Side-chain swaps in a minibinder against a Streptomyces DUF3558 protein

The target is a DUF3558 domain-containing protein from an unclassified Streptomyces, possibly one domain of it: MTATALVALTATACSSGDSGSRVEGLCGPAADSAAGKSLREVLGTDDFTAEALVSDDRFAERFKQDLEEWGGGPNSTSPSFLCRFVPEGSKNHVLLGFAWSPADQPGKERARGGTVYDVSGATGTAVPLATELFAPCELGGELSGPSRKAVLRADATLTVDRGRDTDRQRETRELAFLYLMTREAAKVLGCENHPLADDPVVKPLTGSTP

The starting design is a 71-residue minibinder: MESVEELFREMIRHLSRLMDEPVVLSEEDFEAFRRVVERVRGMDNDMIIRAVLFEVEAEFYISLERRRRRR

Predicted complex (target, then binder):
């Protein structure tokens, strides 16, 4: 009855599948894109609801305003949640959001008992129910200075069914997904350094063994 | 070590920014929030605590958006 609100956003042109309304922007990666394929691998299904909690333009506007107001303070900003993905008939979901974190101490909040990964040069961490990934984003204009003192922190919380996969297999898929969605978010933000350009290759880091 | 009350106030401040309007939550909402915070703080894992708070805030946001759309 109330699910109608999930599709009120401006539609993005569909590159595959049925014509009609669909989630626009970052939260609607095309099924044949790297991000879209990765999302389906994480969810384990092609049948899911996507919800853009904020439009791409409002995300970019608000997130840049957060950078200005934050000014490189000692703590990360509060994360802006962006997307929610719900497999059909499931209580599980994936929730994605972004924050600004101080560049000089990324991963300072590293969780005990989690695994630290290298994802094609980016640093990511996985614990039960959560992953994070850090990426540089160099903006232009008045944000040039502030953005160079910060990094993007991508956050995903994931309650999807683990099935029979090992923790390593599941965390690899989740971090590859987070890498690819962060790459798309960086494009929306206009990061001039074009971060996360390589294919994601997820490797655990020495000294992060459980 | 922020108090549960401080965390709740920060969440309300953040939700108000996202909604572009003042947010008021009930005493029942605070008690539900408090129970979650107290449960996860015993885990001594900042990333898990952050993830749970992120989930809780998102659920409040979605509920508030649904109510706003019915007005």
């Amino acid at each position: 009855m109330t699910a109608t609100a999930l599709v009120a956003l401006t539609a993005t042109a569909c590159s595959s599948g049925d014509s009609g309304s669909r989630v626009e922007g970052l939260c609607g990666p095309a099924a044949d894109s790297a991000a879209g394929k990765s999302l389906r691998e994480v969810l384990g299904t092609d049948d899911f609801t996507a919800e853009a909690l904020v439009s791409d333009d409002r995300f970019a506007e608000r997130f840049k305003q957060d950078l200005e107001e934050w000014g490189g303070g000692p703590n990360s900003t509060s994360p802006s949640f962006l997307c929610r993905f719900v497999p059909e008939g499931s209580k599980n979901h994936v929730l994605l959001g972004f924050a600004w974190s101080p560049a000089d101490q990324p991963g300072k909040e590293r969780a005990r008992g989690g695994t630290v990964y290298d994802v094609s040069g980016a640093t990511g961490t996985a614990v039960p129910l959560a992953t994070e990934l850090f990426a540089p984003c160099e903006l232009g204009g008045e944000l040039s200075g502030p953005s160079r003192k910060a990094v993007l922190r991508a956050d995903a919380t994931l309650t999807v069914d683990r099935g029979r996969d090992t923790d390593r297999q599941r965390e690899t898929r989740e971090l590859a997904f987070l890498y690819l969605m962060t790459r798309e978010a960086a494009k929306v933000l206009g990061c001039e350094n074009h971060p996360l350009a390589d294919d994601p290759v997820v490797k655990p880091l020495t000294g992060s063994t459980p | 070590m922020e108090s549960v009350e401080e965390l709740f106030r920060e969440m309300i401040r953040h939700l108000s920014r996202l909604m572009d309007e003042p947010v008021v939550l009930s005493e029942e909402d605070f008690e539900a929030f408090r129970r979650v915070v107290e449960r996860v703080r015993g885990m001594d894992n900042d990333m898990i605590i952050r993830a749970v708070l992120f989930e809780v805030e998102a659920e409040f946001y979605i509920s508030l958006e649904r109510r706003r759309r019915r007005r």

The site is a face of target strands bordered by loops and helices. It offers nonpolar side chains such as L53, F81, L95 and V127, basic ones such as R62, R84 and R112, and acidic ones such as D66, E132 and D155. The binder meets it with helix 1, helix 3 and adjoining loops.

All structures and binding outcomes here come from computation, not measurement. Each mutant is compared with the baseline, the best design up to that point. Residues belong to the binder unless identified as the target's.

Once A58R/I62V is in the sequence, predicted affinity is much lower. Both positions lie in helix 3. A58 rests against target F81 and L95, and arginine keeps these contacts but brings its positive charge close to target R84. The shorter valine loses the contacts I62 makes with target L53 and R84. Charge repulsion and lost packing may both contribute.

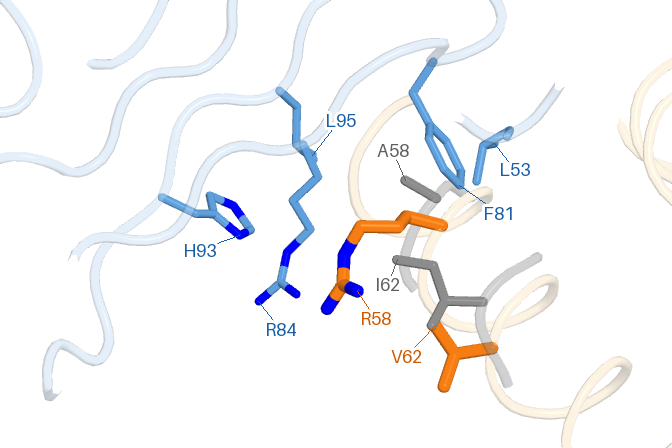
A58R/I62V near target L53, F81, R84 and L95, with old side chains gray, new ones orange and target residues blue. These views use one predicted model apiece and draw its polar contacts as dashes; the text follows the consensus of the predictions, so the two can differ.

Binding is next examined for F54M/E55Q, in the middle of helix 3, and the prediction is a loss relative to the baseline. The F54 ring lies among target P79, F81, L95, L96 and T157. Methionine keeps only P79 and F81 of these, while reaching target D155. Glutamine gives up the hydrogen bonds from E55 to target H93 and T157 and leans on target L95 instead.

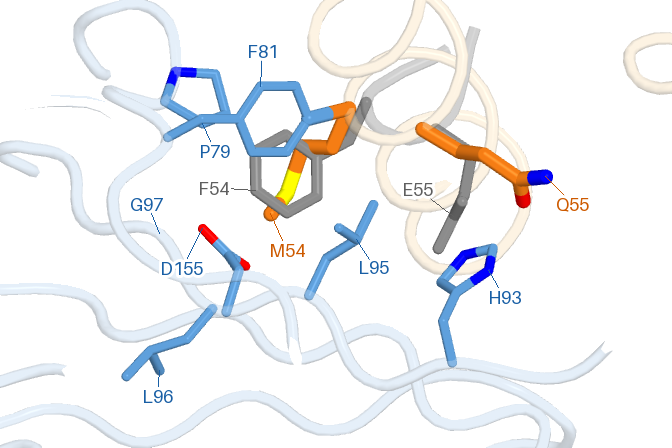
F54M/E55Q among target P79, F81, H93, L95 and D155.

The computed outcome of E55Y/Y61A is a less stable complex. Tyrosine at 55 touches target H93 and L95 but makes neither of the glutamate's hydrogen bonds. Farther along helix 3, Y61 covers target L53 and F81 and hydrogen-bonds to the L53 backbone, whereas alanine makes no lasting contact.

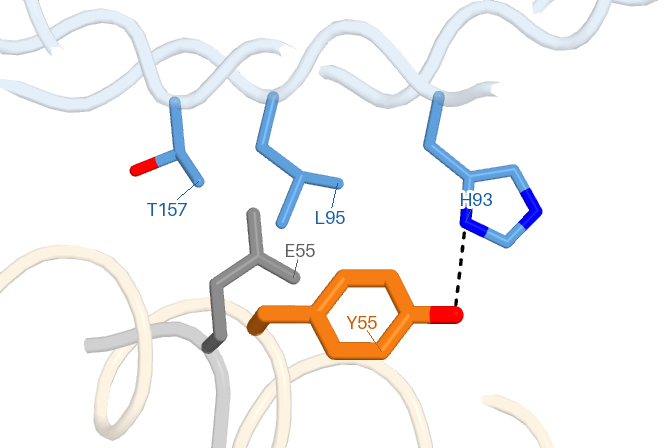
E55Y beside target H93, L95 and T157.

Relative to the baseline, D20Q/E55A seems in the model to strongly disfavor complex formation. D20, in the loop after helix 1, forms a salt bridge with target R62, but neutral glutamine only grazes target R58 and R62. Alanine at 55 cannot hydrogen-bond to target H93 or T157, and the bridge from R50 to target D155 also disappears. The loss of polar pairings in separate regions is a plausible cause.

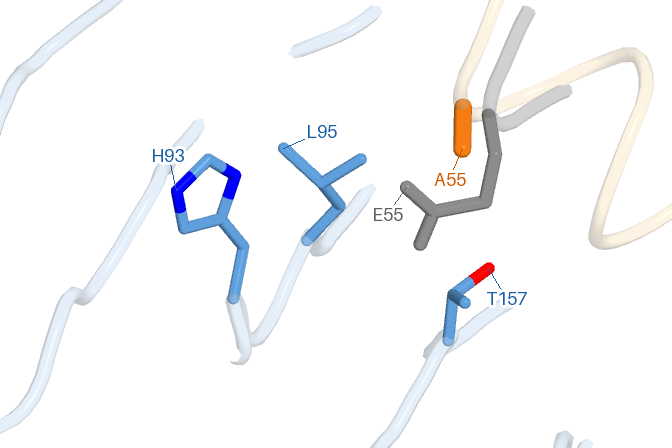
E55A beside target H93, L95 and T157.

With M47Y/I62E in place, affinity is expected to be much lower. M47, early in helix 3, nestles among target A111, T125, V127, A130, T131 and E132, while I62 touches target L53 and R84. A rigid ring may not fit where flexible methionine does, but the mutant cannot be placed reliably on the target, so contacts cannot assign the loss to either swap.

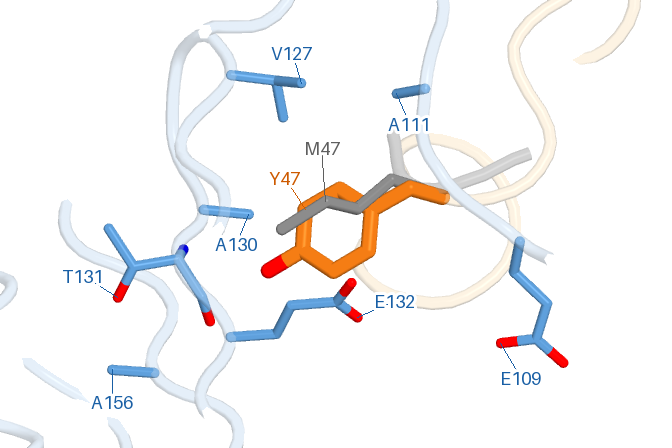
M47Y overlaid on the baseline pose, near target A111, V127, A130, T131 and E132.

For H14N/R17W, both in helix 1, the predicted result is a gain in binding over the baseline. H14 simply touches target S78, whereas asparagine hydrogen-bonds to target R62 and the P79 backbone and lies against target S80. R17 bridges to target D66, while tryptophan spreads across target V54, R58, R62, S80 and L82 and makes a backbone hydrogen bond with R58.

The broad indole suits both nonpolar side chains and the aliphatic stems of arginines, and R13 takes over the bridge to target D66. Together these gains appear to outweigh the loss of the D20 bridge to target R62 and the Y61 hydrogen bond. H14N/R17W becomes the baseline.

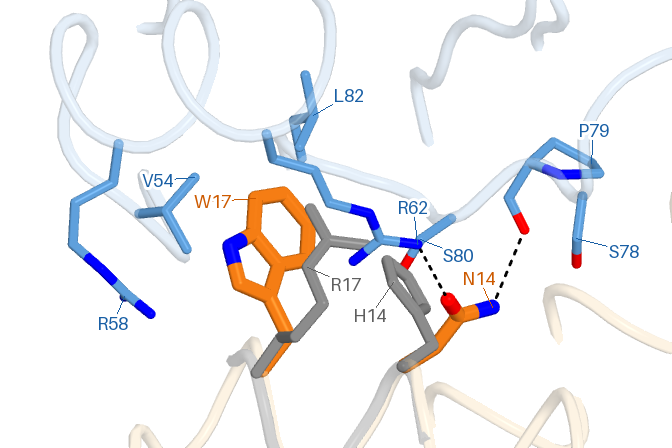
H14N/R17W, with the two binders superimposed, near target V54, R58, R62, P79, S80 and L82.

W17M/E55Q is predicted to destabilize the complex greatly. Of the tryptophan's broad footprint, methionine retains only target R62, and N14 loses its hydrogen bond to that residue. Glutamine at 55 loses touch with target T157 but this time keeps the hydrogen bond to target H93. The larger change is at 17, which suggests that the ring matters, although it is not tested alone.

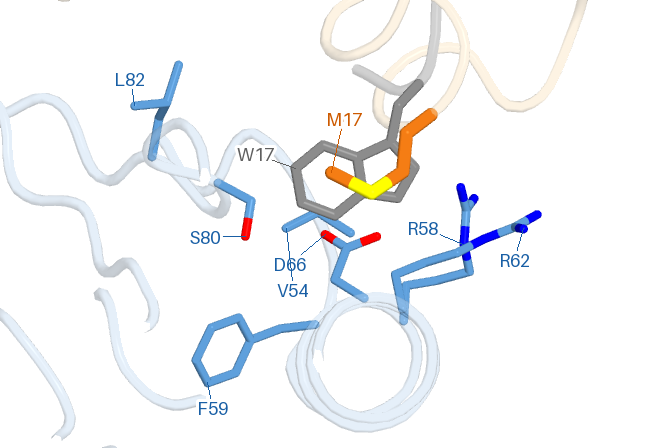
W17M near target V54, R58, R62, S80 and L82.

Compared with the baseline, A51G/F54Y appears in the model to disfavor binding. Glycine removes the methyl group that meets target T157 and generally makes a helix less stable. Tyrosine at 54 adds a hydrogen bond to target D155 but loses contact with target L95 and G97. A new hydrogen bond need not repay the packing given up.

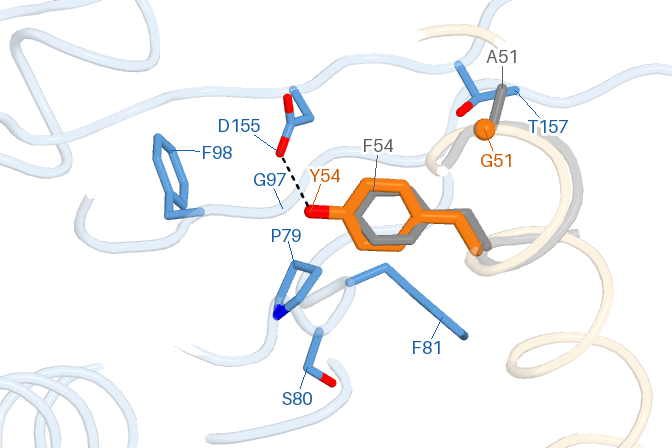
A51G/F54Y near target P79, F81, G97, D155 and T157.

Once N45S/R50T is introduced, predicted affinity is about the same. Position 45, in the loop before helix 3, only brushes the target with either residue. R50, in the helix, bridges to target E132 and D155 but also sits near the positive target R153. Threonine trades all this for a hydrogen bond to target R110 and contact with D155, while D46 and M47 also reach R110. These changes may roughly cancel, and the baseline is kept.

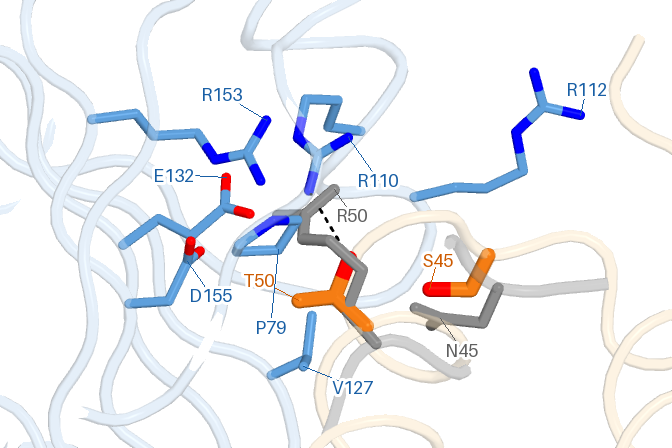
N45S/R50T near target R110, R112, E132, R153 and D155.

For N45K/Y61I, the computed result is a large loss of binding. Lysine puts a positive charge at a position close to target R112, and isoleucine replaces the ring that covers target L53 and F81. Either could be harmful, but no dependable bound arrangement emerges, so both explanations remain conjecture.

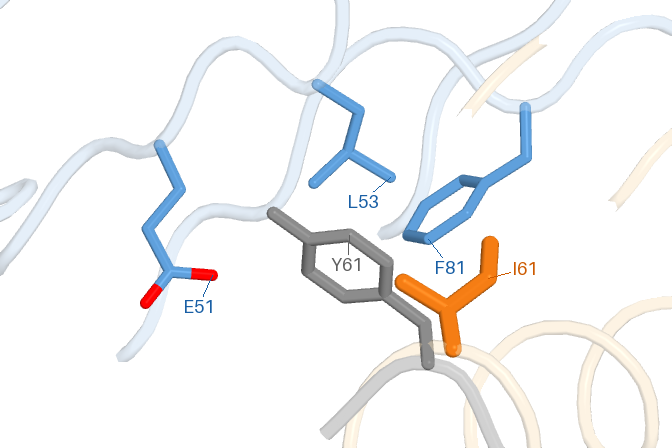
Y61I beside target E51, L53 and F81.

The modelled effect of D20H/Y61A is to destabilize the complex. In this baseline D20 pairs with target R58, and histidine keeps a hydrogen bond there but loses the salt bridge. Alanine at 61 scarcely reaches target L53 and leaves target F81. Every mutant so far that removes Y61 fares worse, though each carries a second swap.

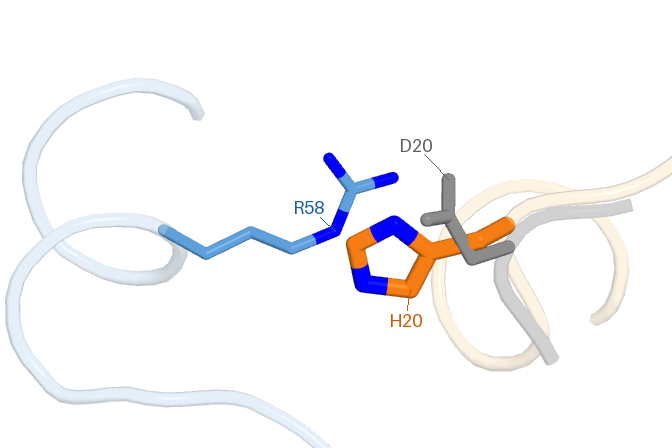
D20H beside target R58.

Against the baseline, E10W/E57L is predicted to disfavor complex formation. In helix 1, tryptophan turns a glancing contact with target S78 into closer contact and a hydrogen bond. In helix 3, leucine still meets target F81 but cannot make the hydrogen bond from E57 to target S80. That polar link may be worth more than the added contact at 10.

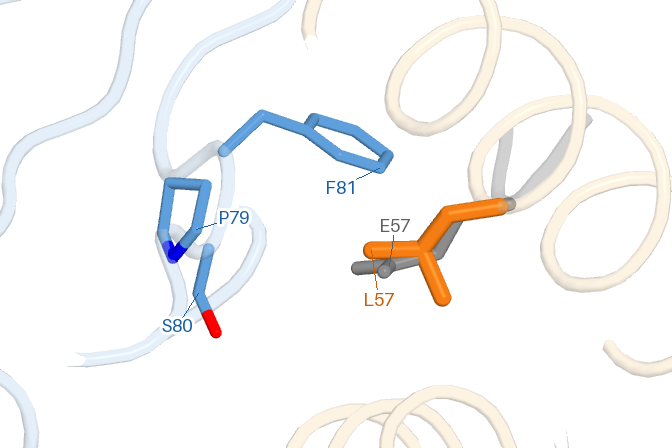
E57L beside target P79, S80 and F81.

With A51Y/E57L in the sequence, expected affinity is much lower. Tyrosine replaces a small residue directly facing target T157, and leucine again removes the group that bonds to target S80. The mutant's position on the target is uncertain. Since the other E57L mutant suffers less, crowding at 51 is a reasonable but unconfirmed explanation.

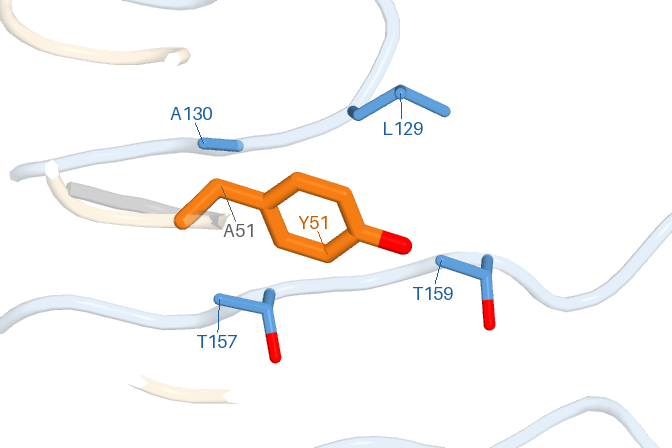
A51Y near target L129, A130, T157 and T159.

Binding is then examined for E57Q/I62D, and the prediction is a gain over the baseline. Glutamine keeps the hydrogen bond to target S80 and adds one to the backbone of target F81, consistent with an amide that can both donate and accept. I62 has only slight contact with target R84, whereas aspartate forms a salt bridge with it. Either swap or both may be responsible, and the pair joins H14N/R17W in the baseline.

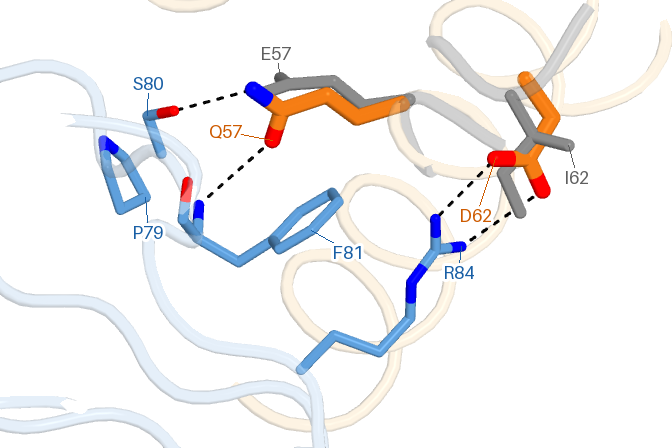
E57Q/I62D near target P79, S80, F81 and R84.

The predicted outcome of D44E/E55A is a less stable complex. In the loop before helix 3, D44 holds target R112 through a salt bridge, a backbone hydrogen bond and close packing. The longer glutamate keeps only the bridge, so preserving charge does not preserve fit. Alanine at 55 again abandons target H93 and T157.

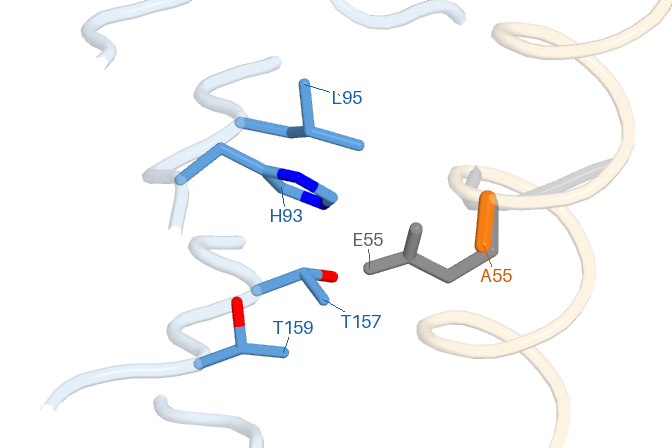
E55A near target H93, L95, T157 and T159.

Relative to the baseline, L18M/R50Y seems by computation to strongly disfavor binding. Methionine in helix 1 keeps the leucine's contact with target L53 and adds target F81. Tyrosine forfeits the R50 bridges to target E109, E132 and D155 and touches only target P79. The R50T mutant tolerates losing arginine, so the trouble may be a bulky ring that brings no replacement polar contact.

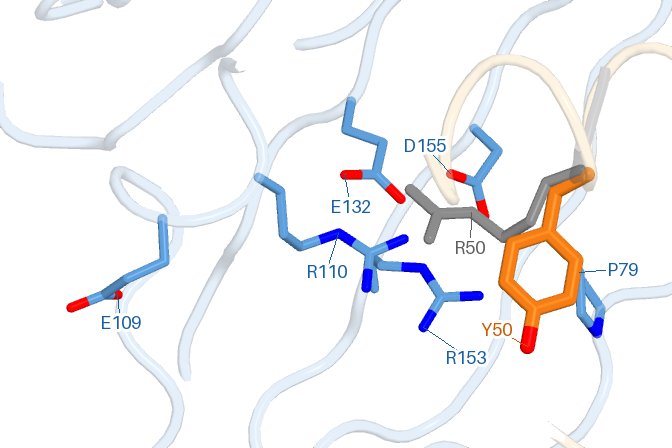
R50Y near target P79, E109, E132, R153 and D155.

Once N14Y/A51H is present, predicted affinity is much lower. Tyrosine reaches the backbone of target F81 but loses the asparagine's hydrogen bonds to target R62, S78 and the P79 backbone. The R13 bridge to target D66 goes too. Histidine at 51 gains a hydrogen bond to target T157 and contact with target L129, which apparently cannot offset the disruption around helix 1.

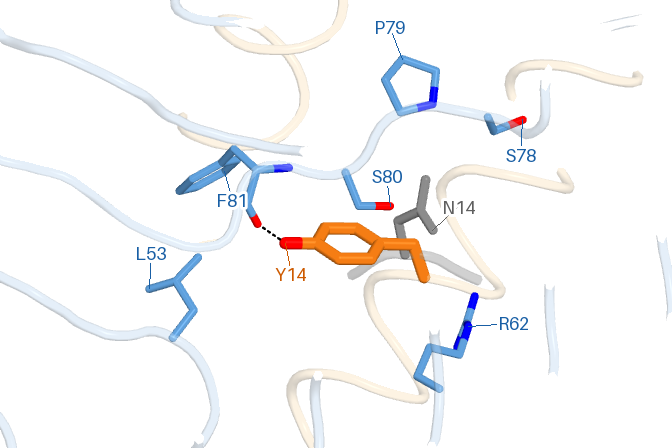
N14Y near target R62, S78, P79, S80 and F81.

For E55L/A58D, the modelled result is a loss of binding relative to the baseline. Leucine still touches target H93 and T157 but cannot hydrogen-bond. Aspartate at 58 gains a salt bridge with target R84, yet Q57 loses its bond to the backbone of target F81. Because D62 already pairs with that arginine, another acid may add little.

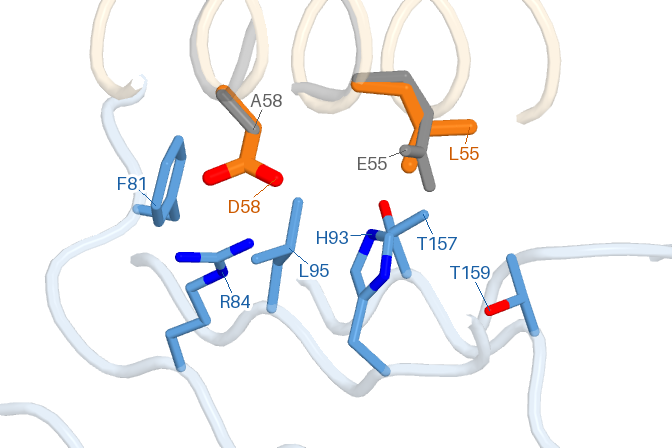
E55L/A58D near target F81, R84, H93, L95 and T157.

The best design overall carries H14N/R17W/E57Q/I62D and is predicted to bind far better than the start, with a confidently modelled interface: MESVEELFREMIRNLSWLMDEPVVLSEEDFEAFRRVVERVRGMDNDMIIRAVLFEVQAEFYDSLERRRRRR

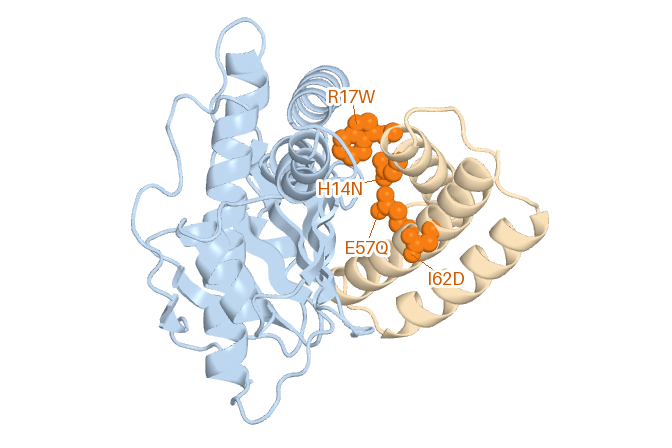
The whole final complex, with the target pale blue, the binder pale orange and the side chains that differ from the start as orange spheres.

The predictions favor a nonpolar core along helix 3, bordered by well-fitted polar groups. Flexible M47 occupies the patch around target V127, F54 lies against target P79, F81 and L95, and Y61 covers target L53. Alanine suits 51 and 58. Around this core, the favored residues are glutamate at 55 for target H93, an amide at 57 for target S80 and the F81 backbone, and aspartate at 20, 44 and 62 for target R58, R112 and R84. Position 50 accepts arginine facing the target's acids, or threonine when paired with N45S. On helix 1, the predictions favor a compact amide at 14 and a broad aromatic ring at 17, across target V54, R58, R62 and L82.

They argue against positive charge near target R84, bulky rings at 14, 47, 50 and 51, loss of the rings at 17, 54 and 61, and replacement of E55 or removal of hydrogen bonding at 57. Since every mutant carries two swaps, these preferences are inferences, firmest where different pairings agree.